# Mutating a minibinder against a DUF892 family protein

The target is a DUF892 family protein from Mucilaginibacter.

Target sequence: MTQPSKQTLSDDSLRTVFVEQLTILYNAKTNLIENLPRLVEQCTFQNLKSALREDLEDSKTQMATLKEIFKLMAASWETEKCLGVDAMIREALQQVSYKQDNHYESDMSILFYLSAIQNMQVGACKILHLLAKKIAYQPYAQLVLECLDISRDNSKLIQYVAGEYFDIAPDA

Starting binder sequence: GLPTQRDLLHAARRFFDEFPDITDDPDEVVEAFLRVYPENAHFDLTFIKKLLRYVQVEWREANA

Modelled complex:
């Protein structure tokens, strides 16, 4: 009786998917860095404004980490579309513009879109972390984990800012 | 520079790791926290109090 063959994705395919998804995340970070200053300018709730400023700096840190991963892989990134994040940022700016006479509604729009954008990044980093571990190259996995930790923290901070803004106790 | 909100979040997590049996009273928690991590006193007190309560609840759920 012969043993069943094991089927796995090829290492070339895993690397291809990894580089593709890193490129999408990198381009999303580029778009955030370009557009967060405009959201900061429009934001009136000071704790949200501070959170956006921190997110801007953290995005620069994450982008530097992603560049290091590309360097370690001897891979390059190319300008590629990250249509989901681009569309969310464009819509956030548009909603803020529509609501320029109502700072409460404008800040609410920023909270919703930024929360969604942060959680997309958390999801992407989680799968990238698993993929980095699968291809068994520890430097990639550790660097992705660092990006994941930042996005996870920023996702939590946006939620806490929202709780303060709504004046809601976390255990009510 | 002064601690960021992320630095505050990390300090809060460390605080509950060190004091897992601390009271549920938010005012006592804030007072005790700022005694250990006084560099975070530049944040709005209401913000710190609510953040600490969110972190405390999440910490207890993770360690239940």
């Amino acid at each position: 009786m012969t043993q069943p063959s094991k089927q796995t994705l090829s290492d070339d395919s895993l690397r291809t998917v990894f580089v593709e998804q890193l490129t999408i995340l990198y381009n999303a970070k580029t778009n955030l860095i370009e557009n967060l200053p405009r959201l900061v300018e429009q934001c009136t709730f000071q704790n949200l404004k501070s959170a956006l400023r921190e997110d801007l700096e953290d995005s620069k840190t994450q982008m530097a980490t992603l560049k290091e991963i590309f360097k370690l892989m001897a891979a390059s990134w190319e300008t590629e579309k990250c249509l989901g994040v681009d569309a969310m940022i464009r819509e956030a700016l548009q909603q803020v513009s529509y609501k320029q006479d109502n700072h409460y509604e404008s800040d609410m729009s920023i909270l919703f879109y930024l929360s969604a954008i942060q959680n997309m990044q958390v999801g992407a980093c989680k799968i990238l972390h698993l993929l980095a571990k699968k291809i068994a190259y520890q430097p990639y996995a550790q660097l992705v984990l660092e990006c994941l930790d930042i996005s996870r923290d920023n996702s939590k901070l946006i939620q806490y800012v929202a709780g303060e803004y709504f004046d809601i106790a976390p255990d009510a | 520079g002064l601690p960021t909100q992320r630095d505050l979040l990390h300090a809060a997590r460390r605080f509950f790791d060190e004091f897992p049996d601390i009271t549920d009273d938010p005012d006592e928690v804030v007072e005790a926290f700022l005694r250990v991590y006084p560099e975070n006193a530049h944040f709005d007190l209401t913000f710190i109090k609510k953040l600490l309560r969110y972190v405390q609840v999440e910490w207890r759920e993770a360690n239940a």

All structures and binding outcomes described here are predicted by computation, and none has been measured.

## Step 1: R53N

Arg53, in binder helix 3, rests against target Pro170 and forms a salt bridge with target Asp171. With asparagine in its place, predicted binding is about the same, and the starting design remains the parent, the best design so far. Asn53 only grazes Pro170. Since the salt bridge disappears at no evident cost, it probably contributes little.

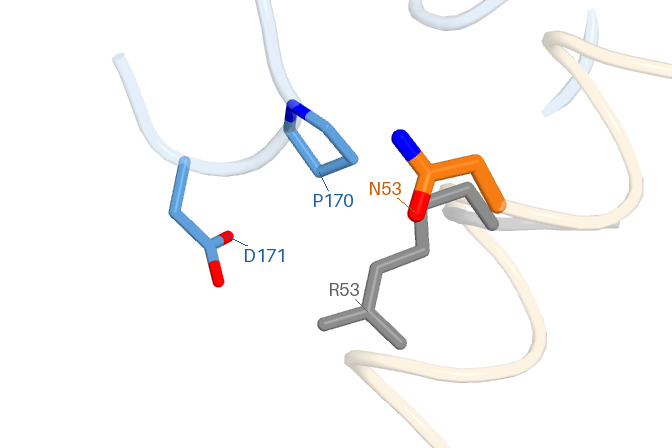
R53N, with the old side chain in gray, the new one in orange, and target Pro170 and Asp171 in blue. Dashes in these pictures mark polar contacts in a single prediction; the text goes by what most predictions agree on, which may be fewer bonds.

## Step 2: E58R

This mutation reverses the charge of Glu58 in binder helix 3, which lies against target Lys156 and Tyr160, making a salt bridge with the former and a hydrogen bond with the latter. The variant is far inferior by the score and is discarded. No reliable binding pose emerges, so its contacts are unknown. A likely cause is that attraction to Lys156 becomes repulsion.

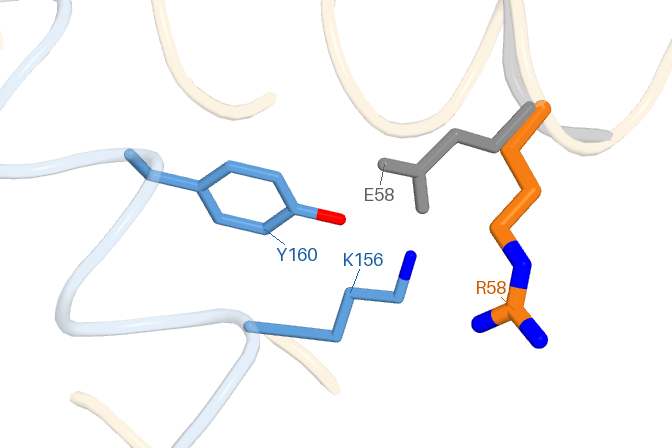
E58R superimposed on the parent's pose, beside target Lys156 and Tyr160.

## Step 3: R6F

Phenylalanine replaces Arg6 of binder helix 1. The arginine contacts target Ile150, Asp153 and Leu157, pairs its charge with Asp153, and hydrogen-bonds through its backbone to target Glu54. Predicted binding is much weaker, so the parent stays. The variant cannot be placed on the target with confidence. An aromatic ring could cover nonpolar surface but offers Asp153 no countercharge, which may account for the loss.

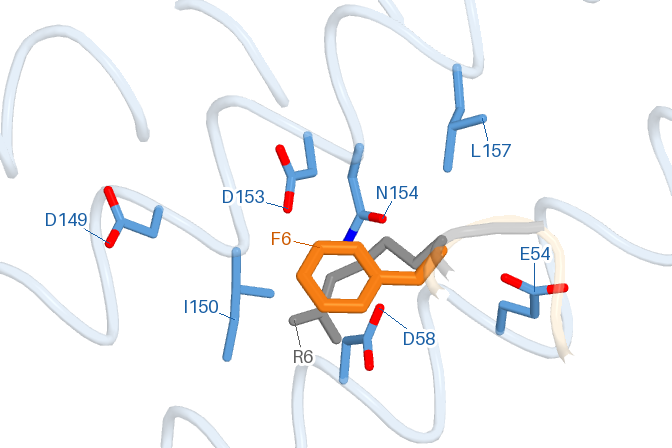
R6F superimposed on the parent's pose, near target Glu54, Ile150, Asp153 and Leu157.

## Step 4: R6Q

The same binder arginine, salt-bridged to target Asp153, now becomes glutamine. This variant underperforms in silico and is set aside. Its pose is also uncertain. Glutamine is polar but shorter and neutral, so the two substitutions together suggest that arginine's charge and reach matter more than polarity alone.

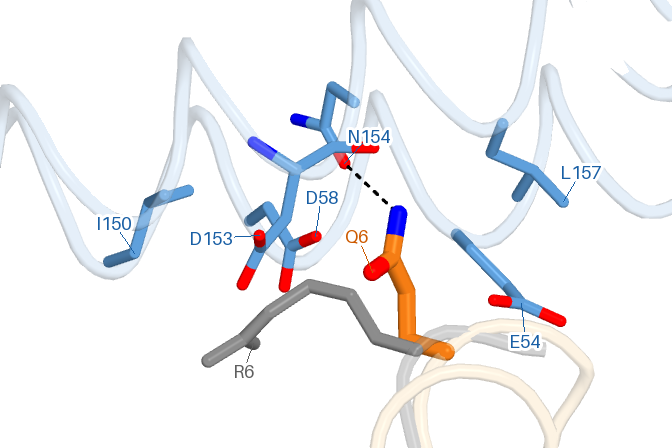
R6Q among target residues including Glu54, Ile150, Asp153 and Leu157.

## Step 5: L9K

Leu9, in binder helix 1, sits against target Asp153 and Leu157 and is changed to lysine. The modelled interface deteriorates sharply, and the parent is retained. There is no dependable pose to inspect. Although lysine could in principle pair with Asp153, the cost of burying a charge against Leu157 plausibly outweighs any such gain.

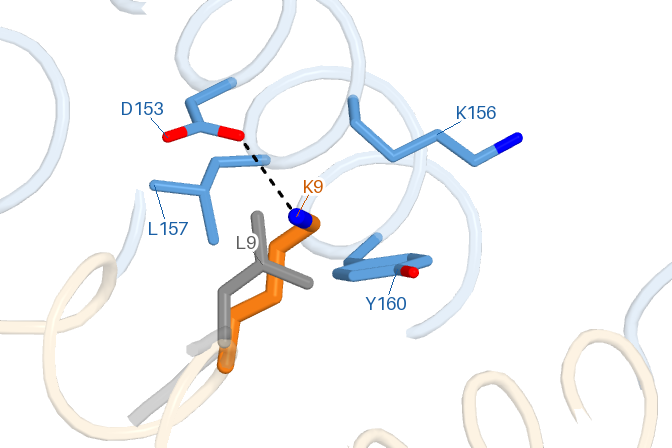
L9K with target Asp153, Lys156, Leu157 and Tyr160.

## Step 6: V55P

Proline takes the place of Val55, which touches target Tyr160 from binder helix 3. By the score the result is far inferior, and valine stays. The prediction does not settle on a trustworthy arrangement of the complex. Proline lacks the amide hydrogen that a helix uses for its backbone bonding, so it probably distorts the segment facing Tyr160.

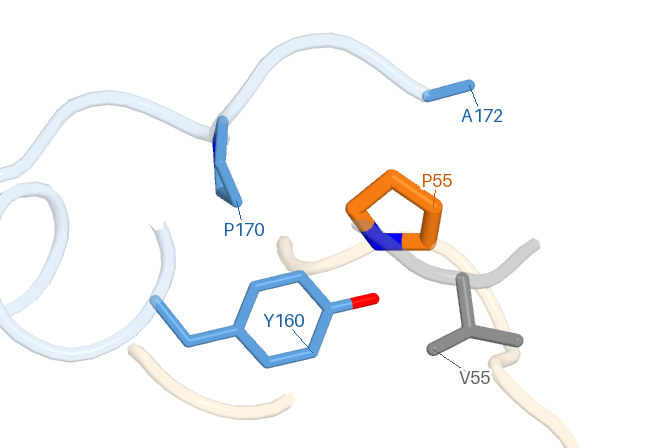
V55P with target Tyr160, Pro170 and Ala172.

## Step 7: T46S

Thr46, in binder helix 3, has no consistent contact with the target, and mutation to serine removes just a methyl group. Predicted binding is stronger, and this variant becomes the parent.

Ser46 hydrogen-bonds to target Glu164, while binder Lys50 gains contact with target Ile168. Without the methyl branch, the hydroxyl may turn more freely toward the carboxylate.

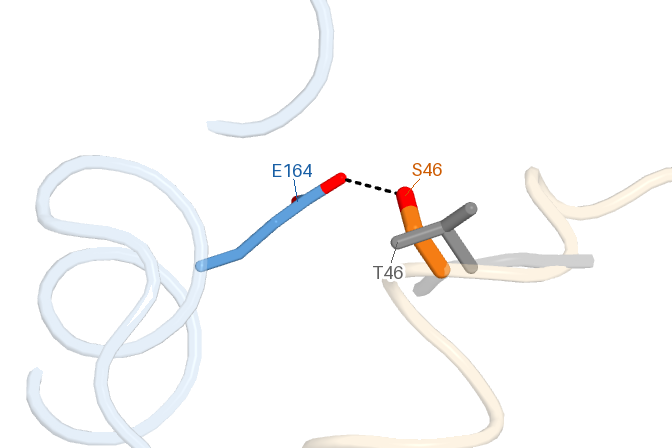
T46S beside target Glu164.

## Step 8: Q5S

Serine is substituted for Gln5 in binder helix 1. The glutamine hydrogen-bonds to the backbone of target Asn47, lies against target Ala51, Glu54 and Leu157, and bonds to Glu54 through its own backbone. The mutation underperforms in silico and is not kept.

Ser5 retains the backbone bond and the Leu157 contact and adds a hydrogen bond to Glu54, but no longer reaches Asn47 or Ala51. Binder Arg6 also loses its backbone bond to Glu54, and binder Lys50 leaves target Ile168. A new local bond apparently cannot replace the span of glutamine.

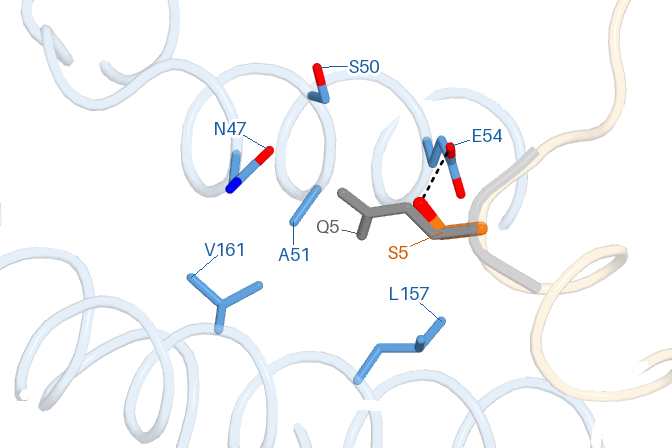
Q5S among target residues including Asn47, Ala51, Glu54 and Leu157.

## Step 9: L51F

Leu51 of binder helix 3, which leans on target Tyr160, is enlarged to phenylalanine. The modelled interface deteriorates, so leucine is retained.

Phe51 touches target Leu157 as well as Tyr160. Elsewhere, however, binder Ser46 loses its hydrogen bond to target Glu164, and binder Phe47 and Lys50 part from target Val161 and Ile168, respectively. The ring may gain its extra contact by nudging the helix out of position.

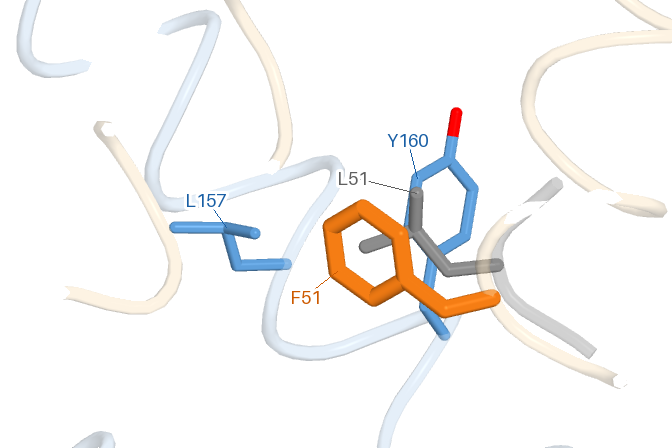
L51F with target Leu157 and Tyr160.

## Step 10: R13K

Arg13, in binder helix 1, forms a salt bridge with target Asp153, and its replacement by lysine preserves the positive charge. Predicted binding is weaker, leaving the parent in place.

Lys13 scarcely reaches Asp153, and the contact between binder Lys50 and target Ile168 is lost too. Charge alone seems insufficient: the salt bridge probably depends on the length of arginine and its broad guanidinium group.

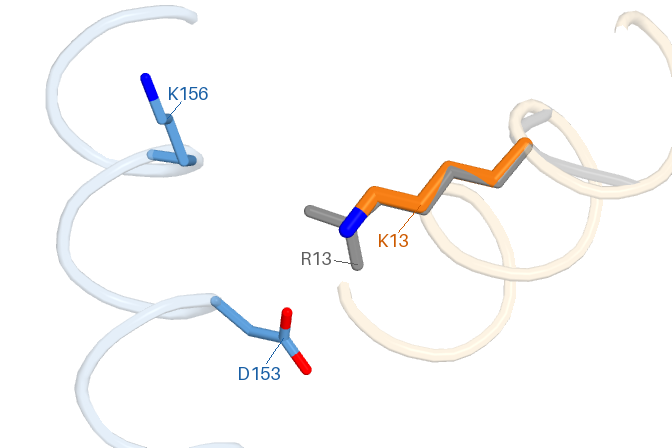
R13K with target Asp153 and Lys156.

## Step 11: R53M

In the current parent, binder Arg53 rests on target Pro170 without the earlier salt bridge to Asp171. When methionine replaces it, the modelled interface improves greatly, and the variant is adopted as the parent.

Met53 lies against both Ala169 and Pro170 in the target's terminal loop. A long, flexible, nonpolar chain likely suits these small hydrophobic residues. This reading also fits step 1, where asparagine removes the charge but is too short and polar to supply such packing.

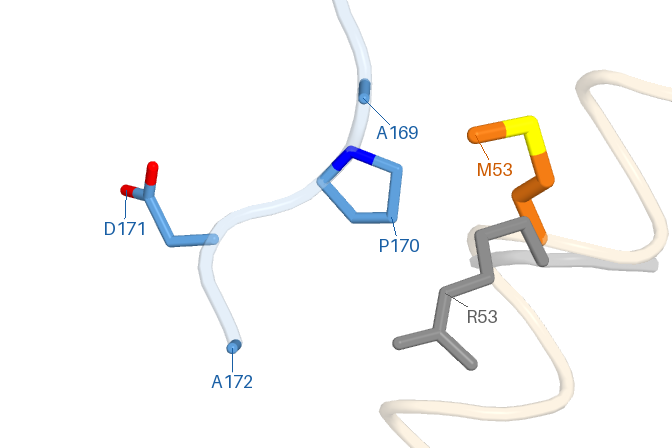
R53M with target Ala169, Pro170, Asp171 and Ala172.

## Step 12: F47W

Phe47, in binder helix 3, fits against target Asn47, Val161 and Glu164 and is exchanged for tryptophan. The variant underperforms by a wide margin in silico and is dropped.

Trp47 keeps those neighbours and adds target Tyr160. Meanwhile binder Gln5 loses its bond to the Asn47 backbone and its contact with target Ala51, and binder Ser46 loses its bond to Glu164. The larger ring appears to crowd the site, disturbing contacts from both interface helices.

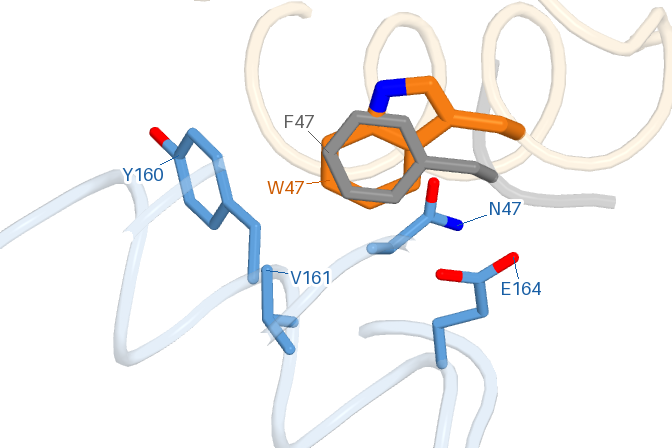
F47W with target Asn47, Tyr160, Val161 and Glu164.

## Step 13: D44V

Valine replaces Asp44, a binder loop residue that brushes target Asn47 and, in the starting design, lies near the like charge of target Glu164. The result is inferior by the score, and aspartate stays.

Val44 makes only glancing contact with Asn47 and Glu164, so the contacts do not explain the outcome. One possibility is that aspartate stabilizes the turn into helix 3, as it often does just ahead of a helix.

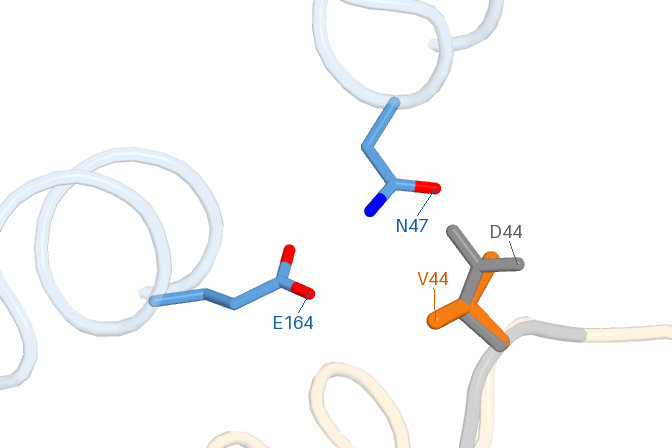
D44V with target Asn47 and Glu164.

## Step 14: K50Y

Lys50, in binder helix 3, runs along target Gly163, Glu164, Asp167 and Ile168 and makes a salt bridge with Asp167. A variant with tyrosine here outperforms the parent in silico and is carried forward.

Tyr50 touches the same residues and hydrogen-bonds to Asp167. Its flat ring probably covers the surface around Gly163 and Ile168 more fully, while its hydroxyl still gives the aspartate a polar partner.

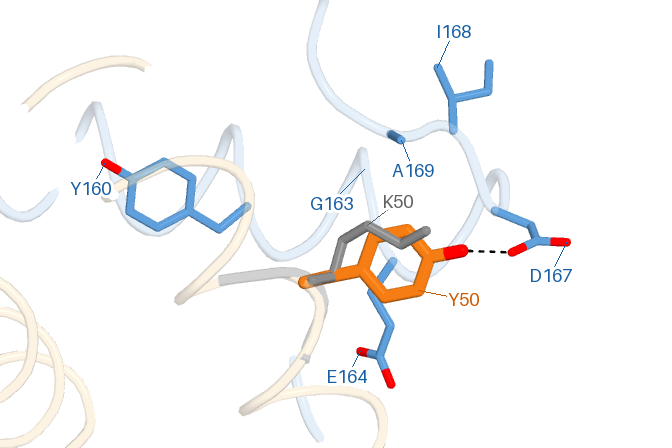
K50Y among target residues including Gly163, Glu164, Asp167 and Ile168.

## Step 15: V57H

Val57 of binder helix 3, in contact with target Pro170, is mutated to histidine. Predicted binding is essentially unchanged, and the parent keeps its valine.

His57 touches Pro170 and also target Asp171, to which it hydrogen-bonds, while binder Tyr54 loses contact with target Gln159. Gain and loss may cancel, or, as step 1 suggests, a bond to Asp171 may be worth little.

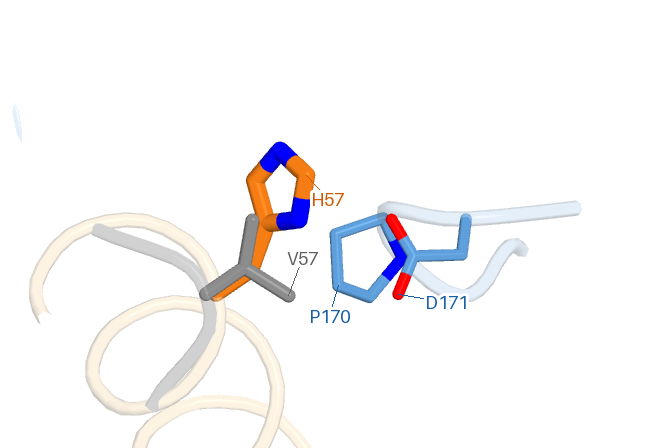
V57H with target Pro170 and Asp171.

## Step 16: R6F

The mutation of step 3 is repeated in the current parent, where binder Arg6 contacts target Ile150, forms a salt bridge with Asp153 and bonds through its backbone to Glu54. The variant is inferior by the score and is not retained.

This time a pose can be examined. Phe6 keeps the backbone bond and lies against target Ile150, Asp153 and Leu157, but the salt bridge is gone. Every substitution tried here is consistent with a need for positive charge opposite Asp153.

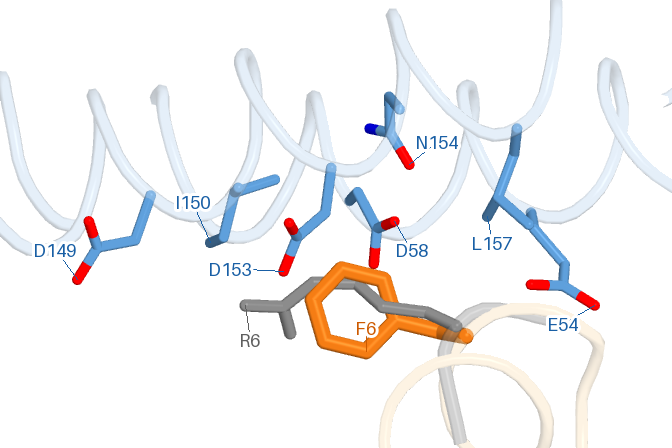
R6F among target residues including Glu54, Ile150, Asp153 and Leu157.

## Step 17: Y54L

Leucine replaces Tyr54, which extends from binder helix 3 to target Gln159, Tyr160, Gly163 and Pro170 and hydrogen-bonds to the backbone of target Ile168. Predicted binding is far weaker, and the parent stands.

Leu54 retains only Tyr160 and Pro170. Binder Met53 also loses target Ala169, and binder Val57 loses Pro170. The tyrosine ring and hydroxyl probably hold the target's loop where these neighbouring side chains can meet it.

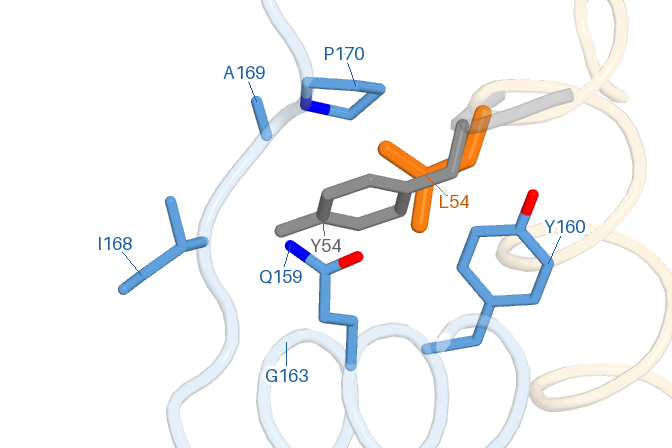
Y54L among target residues including Gln159, Tyr160, Gly163, Ile168 and Pro170.

## The resulting design

The best design overall is the one from step 14, carrying T46S, K50Y and R53M. It is far superior to the starting design by the score, and its interface is predicted with confidence.

Final binder sequence: GLPTQRDLLHAARRFFDEFPDITDDPDEVVEAFLRVYPENAHFDLSFIKYLLMYVQVEWREANA

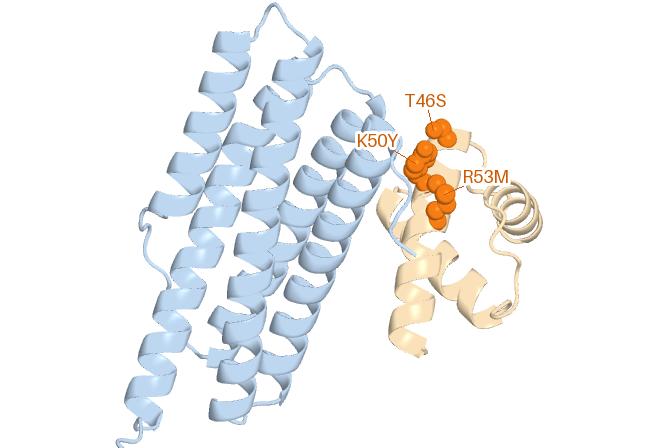
The whole final complex, with the target in pale blue, the binder in pale orange and the side chains changed by T46S, K50Y and R53M as orange spheres.

## What this target wants from a binder

On binder helix 1, the predictions favor long polar side chains around a nonpolar Leu9. Arg6 and Arg13 form salt bridges with target Asp153, and Gln5 reaches the backbone of target Asn47. Binder His10 also bonds to Asp153, though its importance is untested.

On helix 3, they favor closely fitting hydrophobic residues, with binder Phe47, Leu51 and Val55 against the patch around target Tyr160 and Val161. Binder Tyr50 and Tyr54 combine ring packing with hydrogen bonds to the target's loop, and Met53 covers target Ala169 and Pro170. At the edges, the preferred partners are a small hydroxyl at binder position 46 for target Glu164 and an acid at position 58 for target Lys156. In the preceding binder loop, Asp44 is favored over valine.

The predictions argue against shortening or neutralizing the helix 1 arginines, shortening Gln5, trading Tyr54 for leucine, placing positive charge at positions 9 or 58, and putting proline within helix 3. Extra bulk at positions 47 and 51 adds local contact while disrupting contacts elsewhere, and bonds to target Asp171 bring no evident predicted gain.